Interviewer: The target is a reverse transcriptase-like protein from Streptococcus.
Target sequence: MAKYILYTDGSFHHENHKKTVSAYIVLDEDGNLVCKGRSFVNPQKIGMQSSTMAELRAVIIGLKAIRKLDNDHLISVNVLTDYQGLPVFHKYLRRYKKNRHVKEIFKQRLKQAVWRWYYSNLMHTMKCYESMQKELQVTVSWVKAHSGNAWNNEVDQLAKRSIGKR
Starting binder sequence: MTKKENEEEANKKLDKLALETEEVVKTGDEKLRKETYKKILELKEEVRTLNIEEKAKEELEIFLAMLEIYVAPH

Here is the predicted structure of the unmutated complex.
Amino acid sequence: MAKYILYTDGSFHHENHKKTVSAYIVLDEDGNLVCKGRSFVNPQKIGMQSSTMAELRAVIIGLKAIRKLDNDHLISVNVLTDYQGLPVFHKYLRRYKKNRHVKEIFKQRLKQAVWRWYYSNLMHTMKCYESMQKELQVTVSWVKAHSGNAWNNEVDQLAKRSIGKR
Amino acid sequence: MTKKENEEEANKKLDKLALETEEVVKTGDEKLRKETYKKILELKEEVRTLNIEEKAKEELEIFLAMLEIYVAPH
């Protein structure tokens, strides 16, 4: 089994044309840099996009990068994040899968536009994440922001520099 | 309060929080995000012990988790 460590960060810049950037850094189990990257997301395509959606997308593109560079092994990925919503999202997928009547539960509330938007954006991201979990063993660990974790700081800087900040 | 009254009150709070969460996402207001996050966590704990039907509790928990994802700290 090949083991990877994935640091992720999302950034959203309200003043800089509301750009959304998702960044990732992949390490091997010995802590050596394997790859890193970033992706920009057009705010219009994601509606009420925020740093939250950038954080979730960062996980998806990071997992895809690992899958692309290593498709010969069983793969384990530990995602390290300072975003406290990621553990909630990770757990939410398990609850969703166990609850086969989720669409029935949402039916009444989805008559409201705000709830339709939340649902459709989150479900798309959740389906992408579920697809990656069929191919990768994923765990999530929280790290405190600004706690001196060097790689968490690096992925944060990678995201910030990508939106025109030095 | 009856099970139905408890359910109605909790759903009212949830729908109000959905509107507050929308404002957080639109504005990026960090003070509002913190306030909304706190209210979501408080309602989540209230629902865990609330006298309501299990199906209604499950629905509330799913929607609260959805809002929590959008306002959780970075």
The structures and binding effects discussed here all come from computation; none has been measured. Take the first step, E22F, in the binder's helix 1. Rate it: helps, hurts, or neutral?

Designer: It is predicted to help, by a plain margin. In the parent sequence, Glu22 rests against the target's Val114, and its backbone hydrogen-bonds to the target's Tyr118. Phe22 keeps both contacts and adds the target's Met48 and Trp117. Away from the mutation, the binder's Tyr70 also gains a hydrogen bond to the target's Asn121. My inference is that a nonpolar aromatic ring suits this greasy patch better than a charged carboxylate does. Phe22 is now part of the parent sequence.

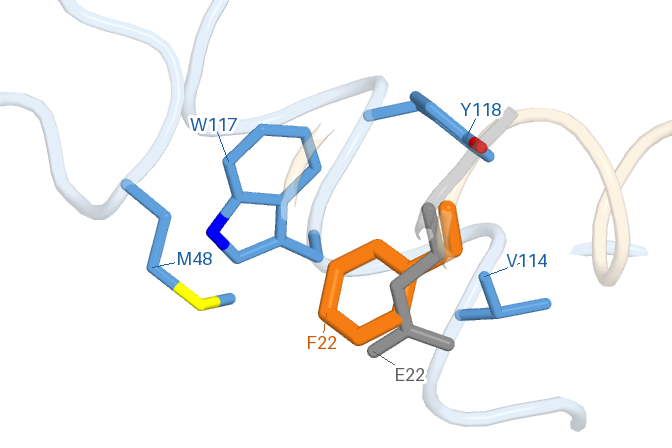
Close-up of E22F, with the old side chain in gray, the new one in orange and the target's Met48, Val114, Trp117 and Tyr118 in blue. Throughout, dashed lines are the polar contacts of just the one model drawn; the text goes by what most predictions agree on, which may be fewer bonds.

Interviewer: The next step pairs N11S, near the start of helix 1, with E58D, at the start of helix 3. True or false: relative to the parent sequence, the pair would favor binding to the target?

Designer: True, as predicted, and again the gain is plain. Asn11 makes two hydrogen bonds to the target's Arg109, one of them through its backbone; Ser11 keeps just one. Glu58 hydrogen-bonds to the target's Asn99, while Asp58 loses that bond and comes only marginally near the target's Arg95. So the visible contacts shrink while the prediction improves, and they don't explain why. Nor can we say which mutation matters, since they come together. Both are carried forward.

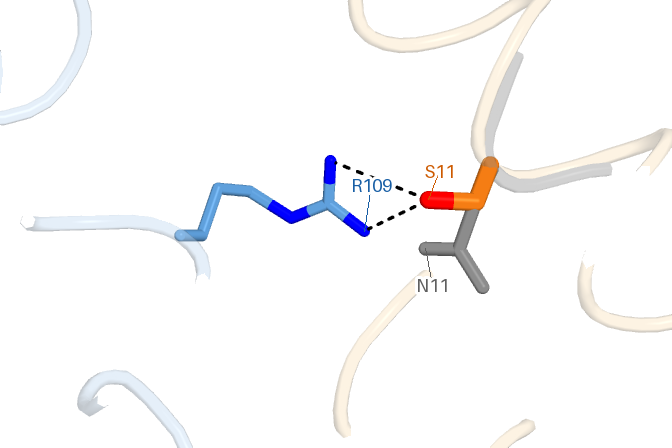
Close-up of N11S beside the target's Arg109.

Interviewer: Now I69R, late in helix 3, together with P73V in the loop after it. Is the pair tolerated without loss of affinity?

Designer: No, a large loss of affinity is predicted. Ile69 nestles against the target's Phe89, and its backbone hydrogen-bonds to the target's Tyr83. Pro73 touches the target's Gln84 and shares a backbone-to-backbone hydrogen bond with it. With both residues changed, the computation no longer settles on a trustworthy placement, so there are no new contacts to read. A likely contributor is the positive charge of arginine replacing a nonpolar side chain beside Phe89, though P73V could share the blame. The parent sequence stays as it was.

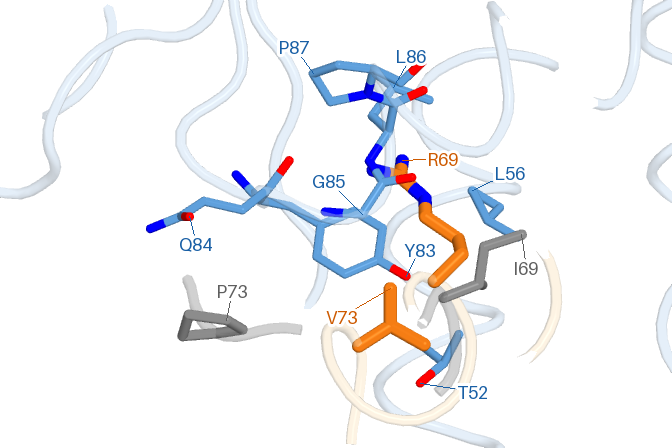
I69R and P73V laid onto the earlier design's pose, near the target's Thr52, Leu56, Tyr83, Gln84, Gly85, Leu86 and Pro87.

Interviewer: The next step has A65M, in the middle of helix 3, and P73S, in the loop. True or false: together they would cost the binder some of its binding to the target?

Designer: True; the predicted loss is large. Ala65 touches only the target's Tyr92. Met65 reaches further, to the target's Val88, Lys91 and Arg95 as well. Ser73 keeps the backbone hydrogen bond with Gln84 but loses proline's contact with that residue's side. Meanwhile, helix 1 loses hydrogen bonds: Asp15 to the target's Gln112 and Trp115, and Ala18 to Tyr118. Perhaps the bulkier methionine unsettles the fit between the two proteins, but the step doesn't separate its effect from that of P73S. Neither mutation is kept.

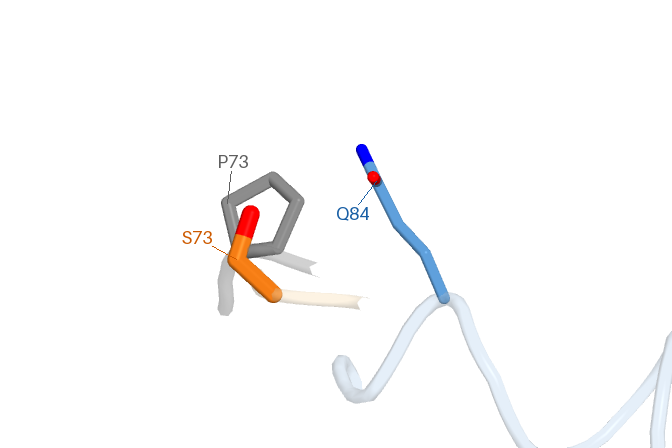
Close-up of P73S beside the target's Gln84.

Interviewer: E45K, in helix 2, comes next, with H74R at the very end of the chain. Rate the pair: helps, hurts, or neutral?

Designer: They're predicted to help, plainly. Residue 45 has no steady contact with the target before or after. His74 touches the target's Glu55 and hydrogen-bonds to it. Arg74 forms salt bridges with three acidic target residues, Asp9, Glu55 and Asp156, and its side chain hydrogen-bonds to the backbone of Gly10. A positive charge among three negative ones is a natural explanation for the gain, although the pairing means E45K can't be ruled out as a contributor. Both mutations join the parent sequence.

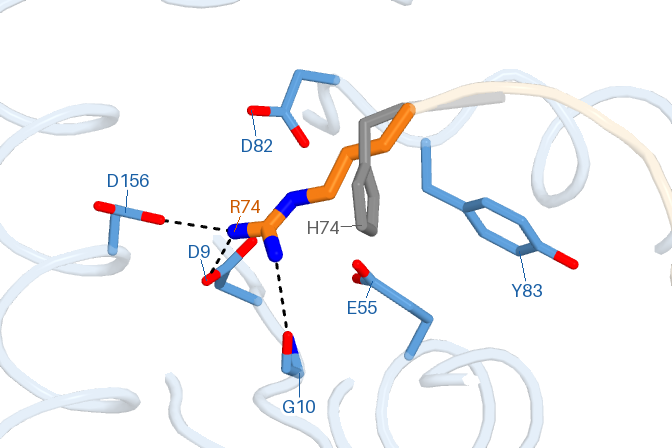
Close-up of H74R with the target's Asp9, Gly10, Glu55, Asp82, Tyr83 and Asp156.

Interviewer: Then T21Q, in helix 1, with A72W, in the loop before Pro73. True or false: the pair would favor binding, relative to the parent sequence?

Designer: False; it is expected to disfavor binding strongly. Gln21 keeps Thr21's contact with the target's Tyr118 and adds a hydrogen bond to it. Ala72 touches Gln84, and Trp72 spreads onto the target's Gly85 and Val88 too. Yet the binder's Val25 loses both its contact with the target's Met48 and its backbone hydrogen bond with Gln49. More contact at the mutated sites doesn't mean better predicted binding. Tryptophan's bulk may be too much for this loop, but T21Q is also in play. The parent sequence is unchanged.

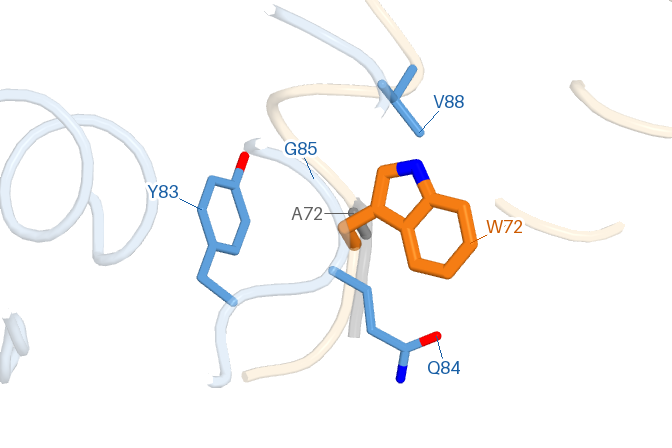
Close-up of A72W with the target's Tyr83, Gln84, Gly85 and Val88.

Interviewer: What about A18E, in helix 1, and I62R, in helix 3? Is this pair tolerated without loss of affinity?

Designer: No, much of the affinity is predicted to be lost. Ala18 sits against the target's Trp115, and its backbone hydrogen-bonds to Tyr118. Glu18 swaps those contacts for a salt bridge with the target's Arg109 and a hydrogen bond to Tyr119. Ile62 lies against the target's Tyr92 and Phe106; Arg62 keeps Tyr92, gains Tyr96 and the backbone of Arg95, but leaves Phe106. One inference covers both sites: each new side chain is larger and charged where a compact nonpolar one sat. The step can't apportion the damage, and neither mutation is carried forward.

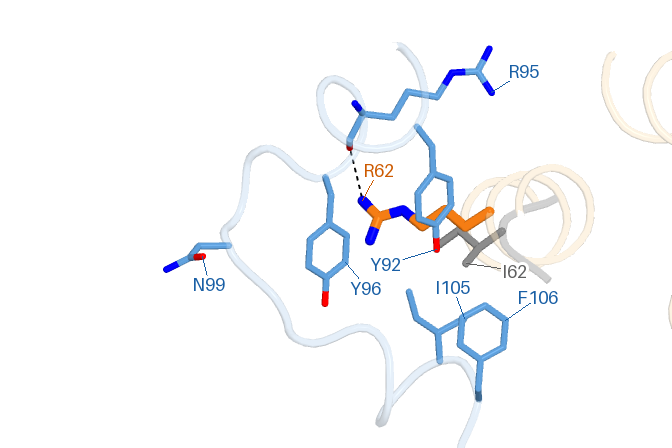
Close-up of I62R with the target's Tyr92, Arg95, Tyr96, Asn99, Ile105 and Phe106.

Interviewer: The following step returns to position 22 with F22N, and adds L60A in helix 3. True or false: this would cost the binder some of its binding?

Designer: True, and the predicted cost is large. Phe22 in the parent sequence lies against the target's Val114, Trp117 and Tyr118. Asn22 keeps only Val114 and a hydrogen bond to Tyr118. Leu60 makes only marginal contact with the target's Arg109, and Ala60 makes no steady contact at all. The likelier problem is therefore a small polar side chain replacing the aromatic ring, though L60A isn't tested separately. Phe22 and Leu60 stay.

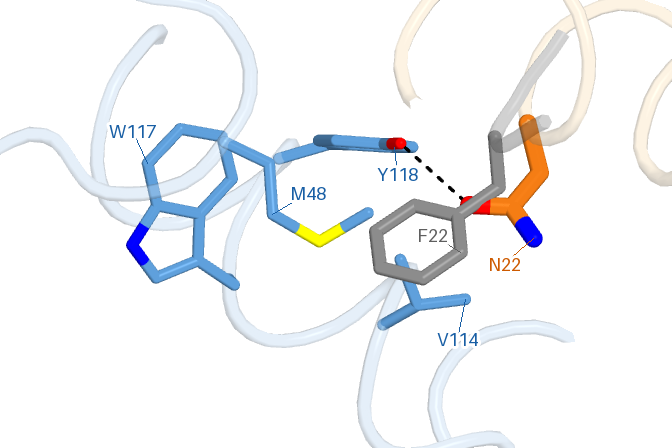
Close-up of F22N with the target's Met48, Val114, Trp117 and Tyr118.

Interviewer: Next, A18L in helix 1 with A72S in the loop. Rate them: helps, hurts, or neutral?

Designer: They're predicted to hurt, and badly. Leu18 gives up Ala18's contact with the target's Trp115 and its backbone hydrogen bond to Tyr118. It leans on Arg109 instead, with its backbone now bonded to Trp115. Nearby, the binder's Leu14 and Asp15 also lose their contacts with Trp115. Ser72 still touches Gln84, just as Ala72 does. Leucine may simply be too large for position 18, but two mutations are involved here. The parent sequence holds.

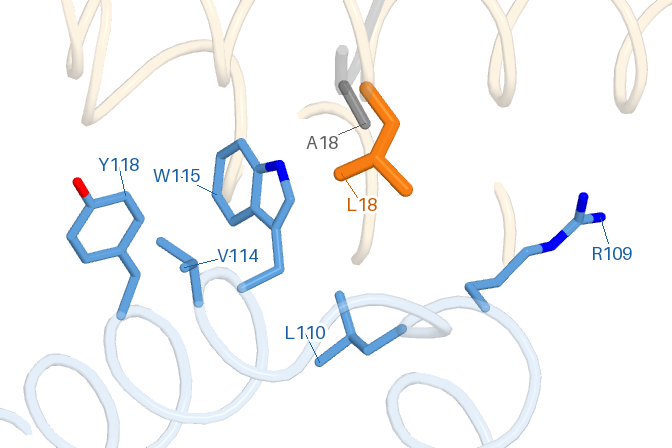
Close-up of A18L with the target's Arg109, Leu110, Val114, Trp115 and Tyr118.

Interviewer: F22Y now, combined with F63Q in helix 3. True or false: relative to the parent sequence, they would favor binding?

Designer: False; they are predicted to disfavor it, plainly. Tyr22 keeps Val114, Trp117 and the backbone hydrogen bond to Tyr118, but no longer rests against Tyr118. The change at 63 is starker. Phe63 touches the target's Ile105, Phe106, Arg109 and Trp115, and Gln63 keeps only Trp115. A polar amide is a poor substitute for an aromatic ring in such company, I'd infer, but the pair leaves each mutation's share open. Neither is kept.

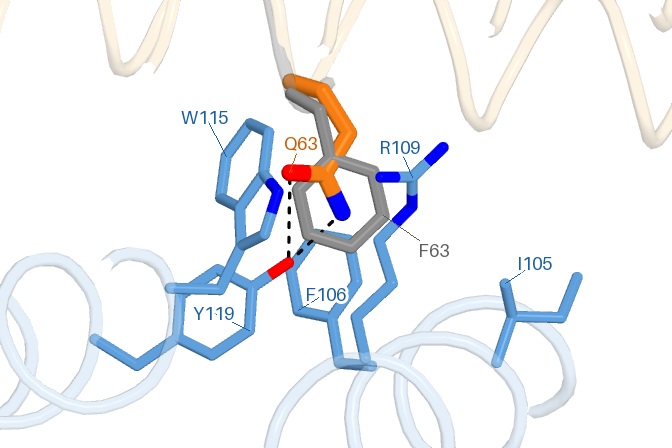
Close-up of F63Q with the target's Ile105, Phe106, Arg109, Trp115 and Tyr119.

Interviewer: The next step stays in helix 3, with E68F and Y70F. Are they tolerated without loss of affinity?

Designer: No, a plain loss is predicted. Glu68 touches the target's Val88, and Phe68 extends that to Gln84 and Gly85. Tyr70 sits among the target's Met48, Thr52, Trp117, Tyr118, Asn121 and Leu122, with a hydrogen bond to Asn121. Phe70 keeps most of that setting but loses Asn121 altogether, because phenylalanine has no hydroxyl to bond with. That missing bond is a reasonable suspect, but E68F may matter too. The parent sequence remains.

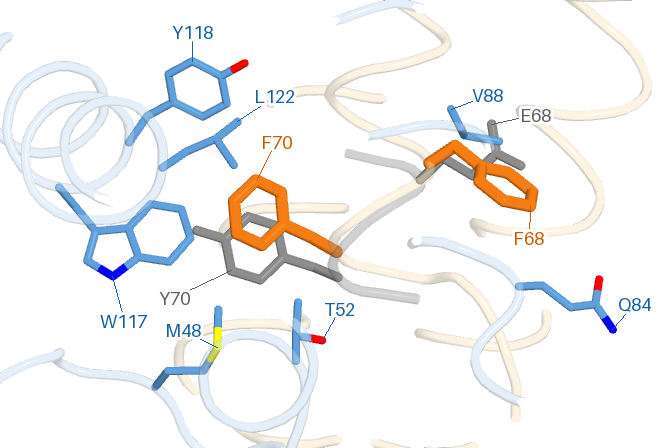
Close-up of Y70F and E68F with the target's Met48, Thr52, Gln84, Val88, Trp117, Tyr118 and Leu122.

Interviewer: Now F63W with A65I, both in helix 3. True or false: they would cost the binder some of its binding to the target?

Designer: True, with a large loss predicted. Trp63 still meets the target's Phe106, Arg109 and Trp115, trading Ile105 for Leu110. Ile65 touches Tyr92, as Ala65 does. Elsewhere, the binder's Met66 loses Phe106, and Val25 loses its backbone bond with Gln49. Both new side chains are larger than the old, so crowding is a fair guess, but which one matters more is unknown. Phe63 and Ala65 stay.

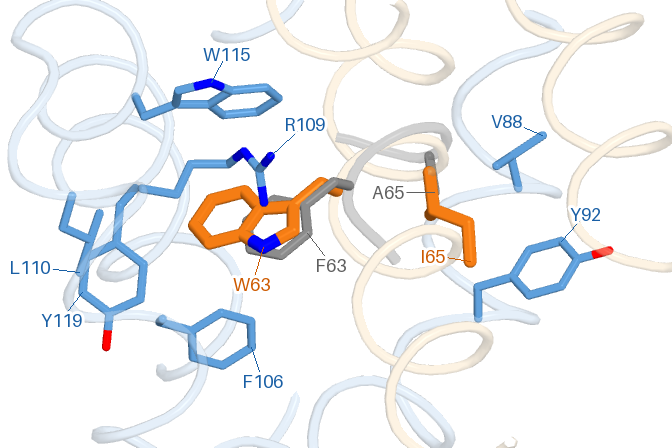
Close-up of F63W and A65I with the target's Val88, Tyr92, Phe106, Arg109, Leu110, Trp115 and Tyr119.

Interviewer: I69L, in helix 3, and A72I, in the loop, come together. Rate them: helps, hurts, or neutral?

Designer: They're predicted to hurt, by a plain margin. On paper the contacts grow: Leu69 keeps Val88, Phe89 and the backbone bond to Tyr83, then adds Gly85, Leu122 and a backbone bond to Thr52. Ile72 adds Tyr83 and Gly85 to Gln84. But neighboring Pro73 loses its contact and its backbone hydrogen bond with Gln84. Bulk at 72 may disturb the loop, although I69L could also contribute. Nothing is carried forward.

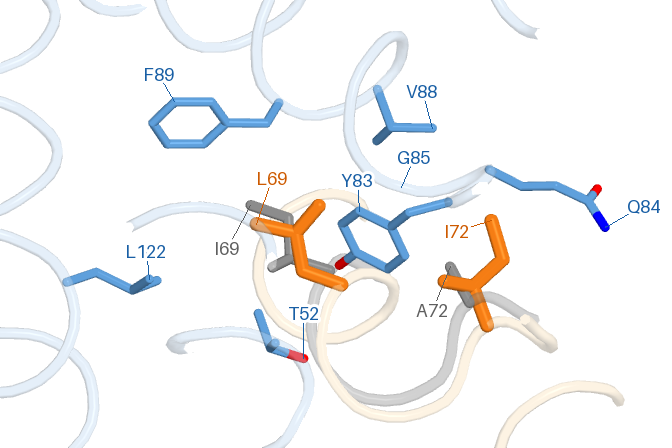
Close-up of I69L and A72I with the target's Thr52, Tyr83, Gln84, Gly85, Val88, Phe89 and Leu122.

Interviewer: Position 72 again, this time alone: A72V. True or false: it would favor binding, relative to the parent sequence?

Designer: False; on its own it is predicted to disfavor binding strongly. Val72 touches Tyr83 and Gly85 as well as Gln84, yet Pro73 again loses its backbone hydrogen bond with Gln84. With no partner mutation to blame, the inference that this loop position dislikes bulk looks firmer. Ala72 stays.

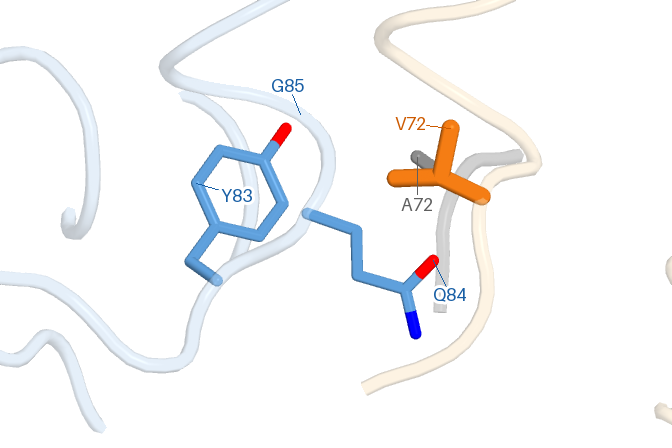
Close-up of A72V with the target's Tyr83, Gln84 and Gly85.

Interviewer: And F22Y by itself, in helix 1? Is it tolerated without loss of affinity?

Designer: No, a plain loss is predicted even without F63Q. As before, Tyr22 keeps Val114, Trp117 and the backbone bond to Tyr118, but not the contact with Tyr118's side. Val25 also loses its backbone bond with Gln49. Tyrosine differs from phenylalanine only by a polar hydroxyl, so that group seems unwelcome here. The parent sequence keeps Phe22.

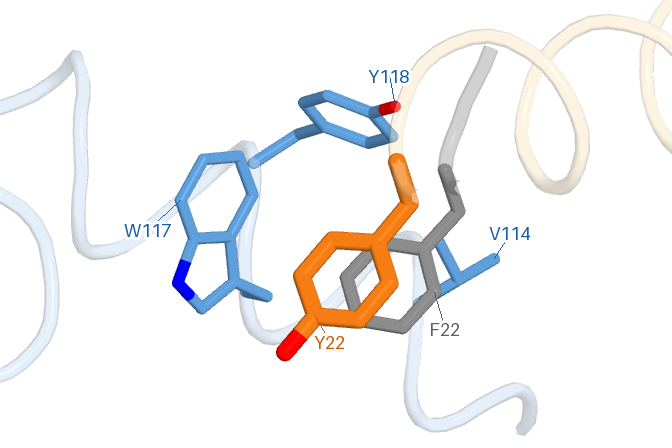
Close-up of F22Y with the target's Val114, Trp117 and Tyr118.

Interviewer: A72S is now tried alone in the loop. True or false: it would cost the binder some of its binding?

Designer: False; binding is predicted to be retained, at about the same level. Ser72 touches Gln84 just as Ala72 does, and it is nearly as small. This also sheds light on the earlier pairing with A18L: serine alone does little, so A18L probably carries most of that loss, unless the two interact. With no clear gain, Ala72 remains in the parent sequence.

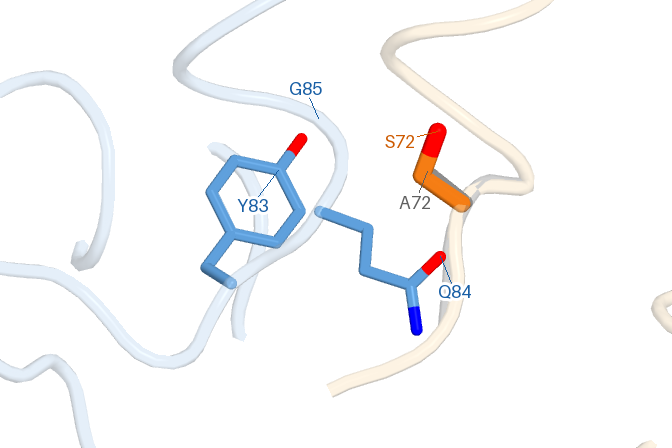
Close-up of A72S with the target's Tyr83, Gln84 and Gly85.

Interviewer: Another single mutation: E61D, in helix 3. Helps, hurts, or neutral?

Designer: Neutral, by prediction. Glu61 forms a salt bridge with the target's Arg95 and lies alongside it. Asp61 keeps the salt bridge but loses the side-by-side contact. Aspartate is shorter with the same negative charge, and the charge seems to be what counts. The parent sequence keeps Glu61.

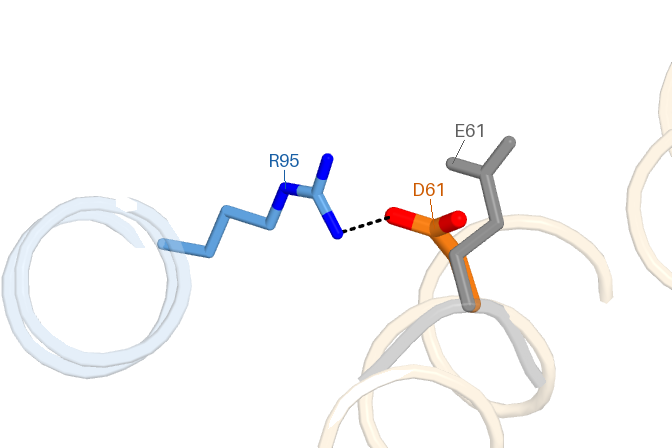
Close-up of E61D with the target's Arg95.

Interviewer: Next, two in helix 1: L14I and V25K. True or false: they would favor binding, relative to the parent sequence?

Designer: False; they're predicted to disfavor it strongly. Ile14 still touches Trp115, as Leu14 does. Val25 meets the target's Met48 and Trp117 and shares a backbone hydrogen bond with Gln49; Lys25 keeps only Trp117. Tyr70 also loses Asn121. The contacts point toward V25K, a charge replacing a nonpolar side chain beside Met48, but L14I isn't cleared. Both are dropped.

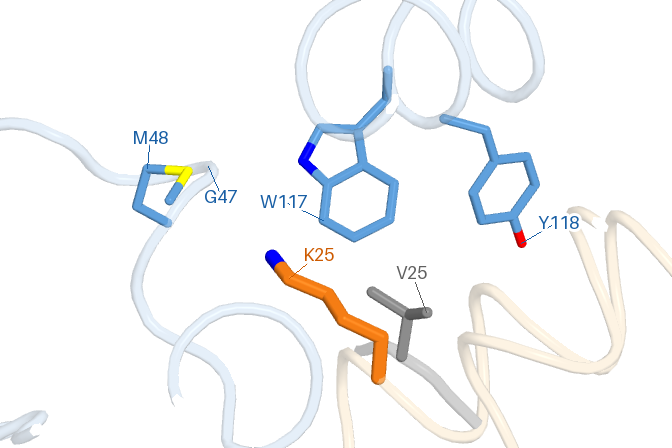
Close-up of V25K with the target's Gly47, Met48, Trp117 and Tyr118.

Interviewer: And I62S with Y70F, both in helix 3: tolerated without loss of affinity?

Designer: No, a large loss is predicted. Ser62 gives up Tyr92 and Phe106 for the target's Val102. Phe70 again loses the hydrogen bond to Asn121, along with its contacts to Thr52 and Trp117. Leu14, Asp15 and Ala18 in helix 1 all lose Trp115. Serine is too small and polar to replace isoleucine's nonpolar contacts, I'd infer, but the two effects can't be separated. The parent sequence stands.

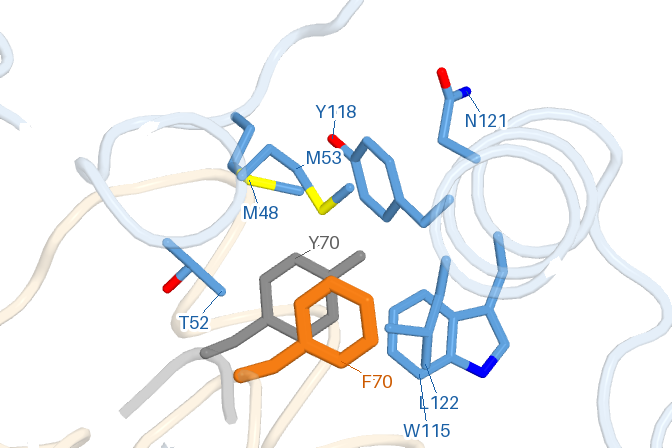
Close-up of Y70F with the target's Met48, Thr52, Met53, Trp115, Tyr118, Asn121 and Leu122.

Interviewer: So which design ends up best?

Designer: The one carrying E22F, N11S, E58D, E45K and H74R. It is predicted to bind far better than the starting design, with a confidently modelled interface.
Final binder sequence: MTKKENEEEASKKLDKLALETFEVVKTGDEKLRKETYKKILELKKEVRTLNIEEKAKDELEIFLAMLEIYVAPR

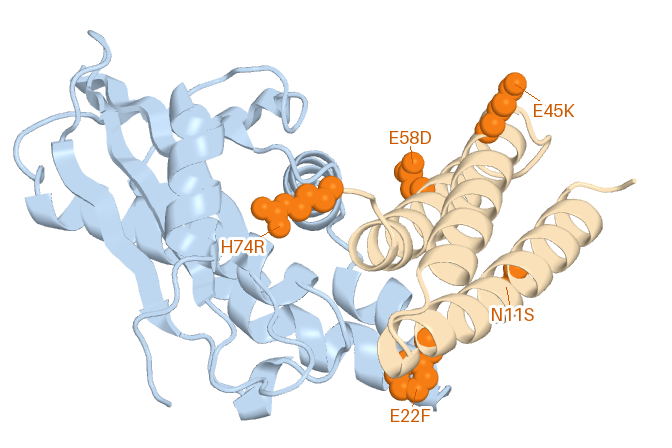
The whole final complex, with the target in pale blue, the binder in pale orange and the side chains that differ from the start as orange spheres.

Interviewer: What does this target want from a binder?

Designer: The predictions favor two helices with a largely nonpolar face, edged by well-placed charges. In helix 1, position 22 wants phenylalanine: glutamate and tyrosine both fare worse, and asparagine does too in a paired step. Position 18 seems to need a small residue such as alanine, and valine looks right at 25, where a lysine-containing pair fails.

In helix 3, Ile62, Phe63 and Ile69 supply nonpolar contacts, and every replacement tried there comes in a losing pair. Ala65 probably needs to stay small, and Tyr70 should keep its hydroxyl for Asn121; again, that evidence is paired. At 61, a negative charge facing Arg95 matters more than its exact length.

In the loop, keep 72 small, as alanine or serine, and leave Pro73 alone, since both steps that change it lose badly. At 74, arginine suits the acidic cluster of Asp9, Glu55 and Asp156, though its gain arrives alongside E45K. The N11S and E58D gain remains unexplained.

Above all, avoid putting charge into the nonpolar patches or bulk into tight spots, and don't judge a mutation by added contacts alone: several losing mutations here touch more of the target than the residues they replace.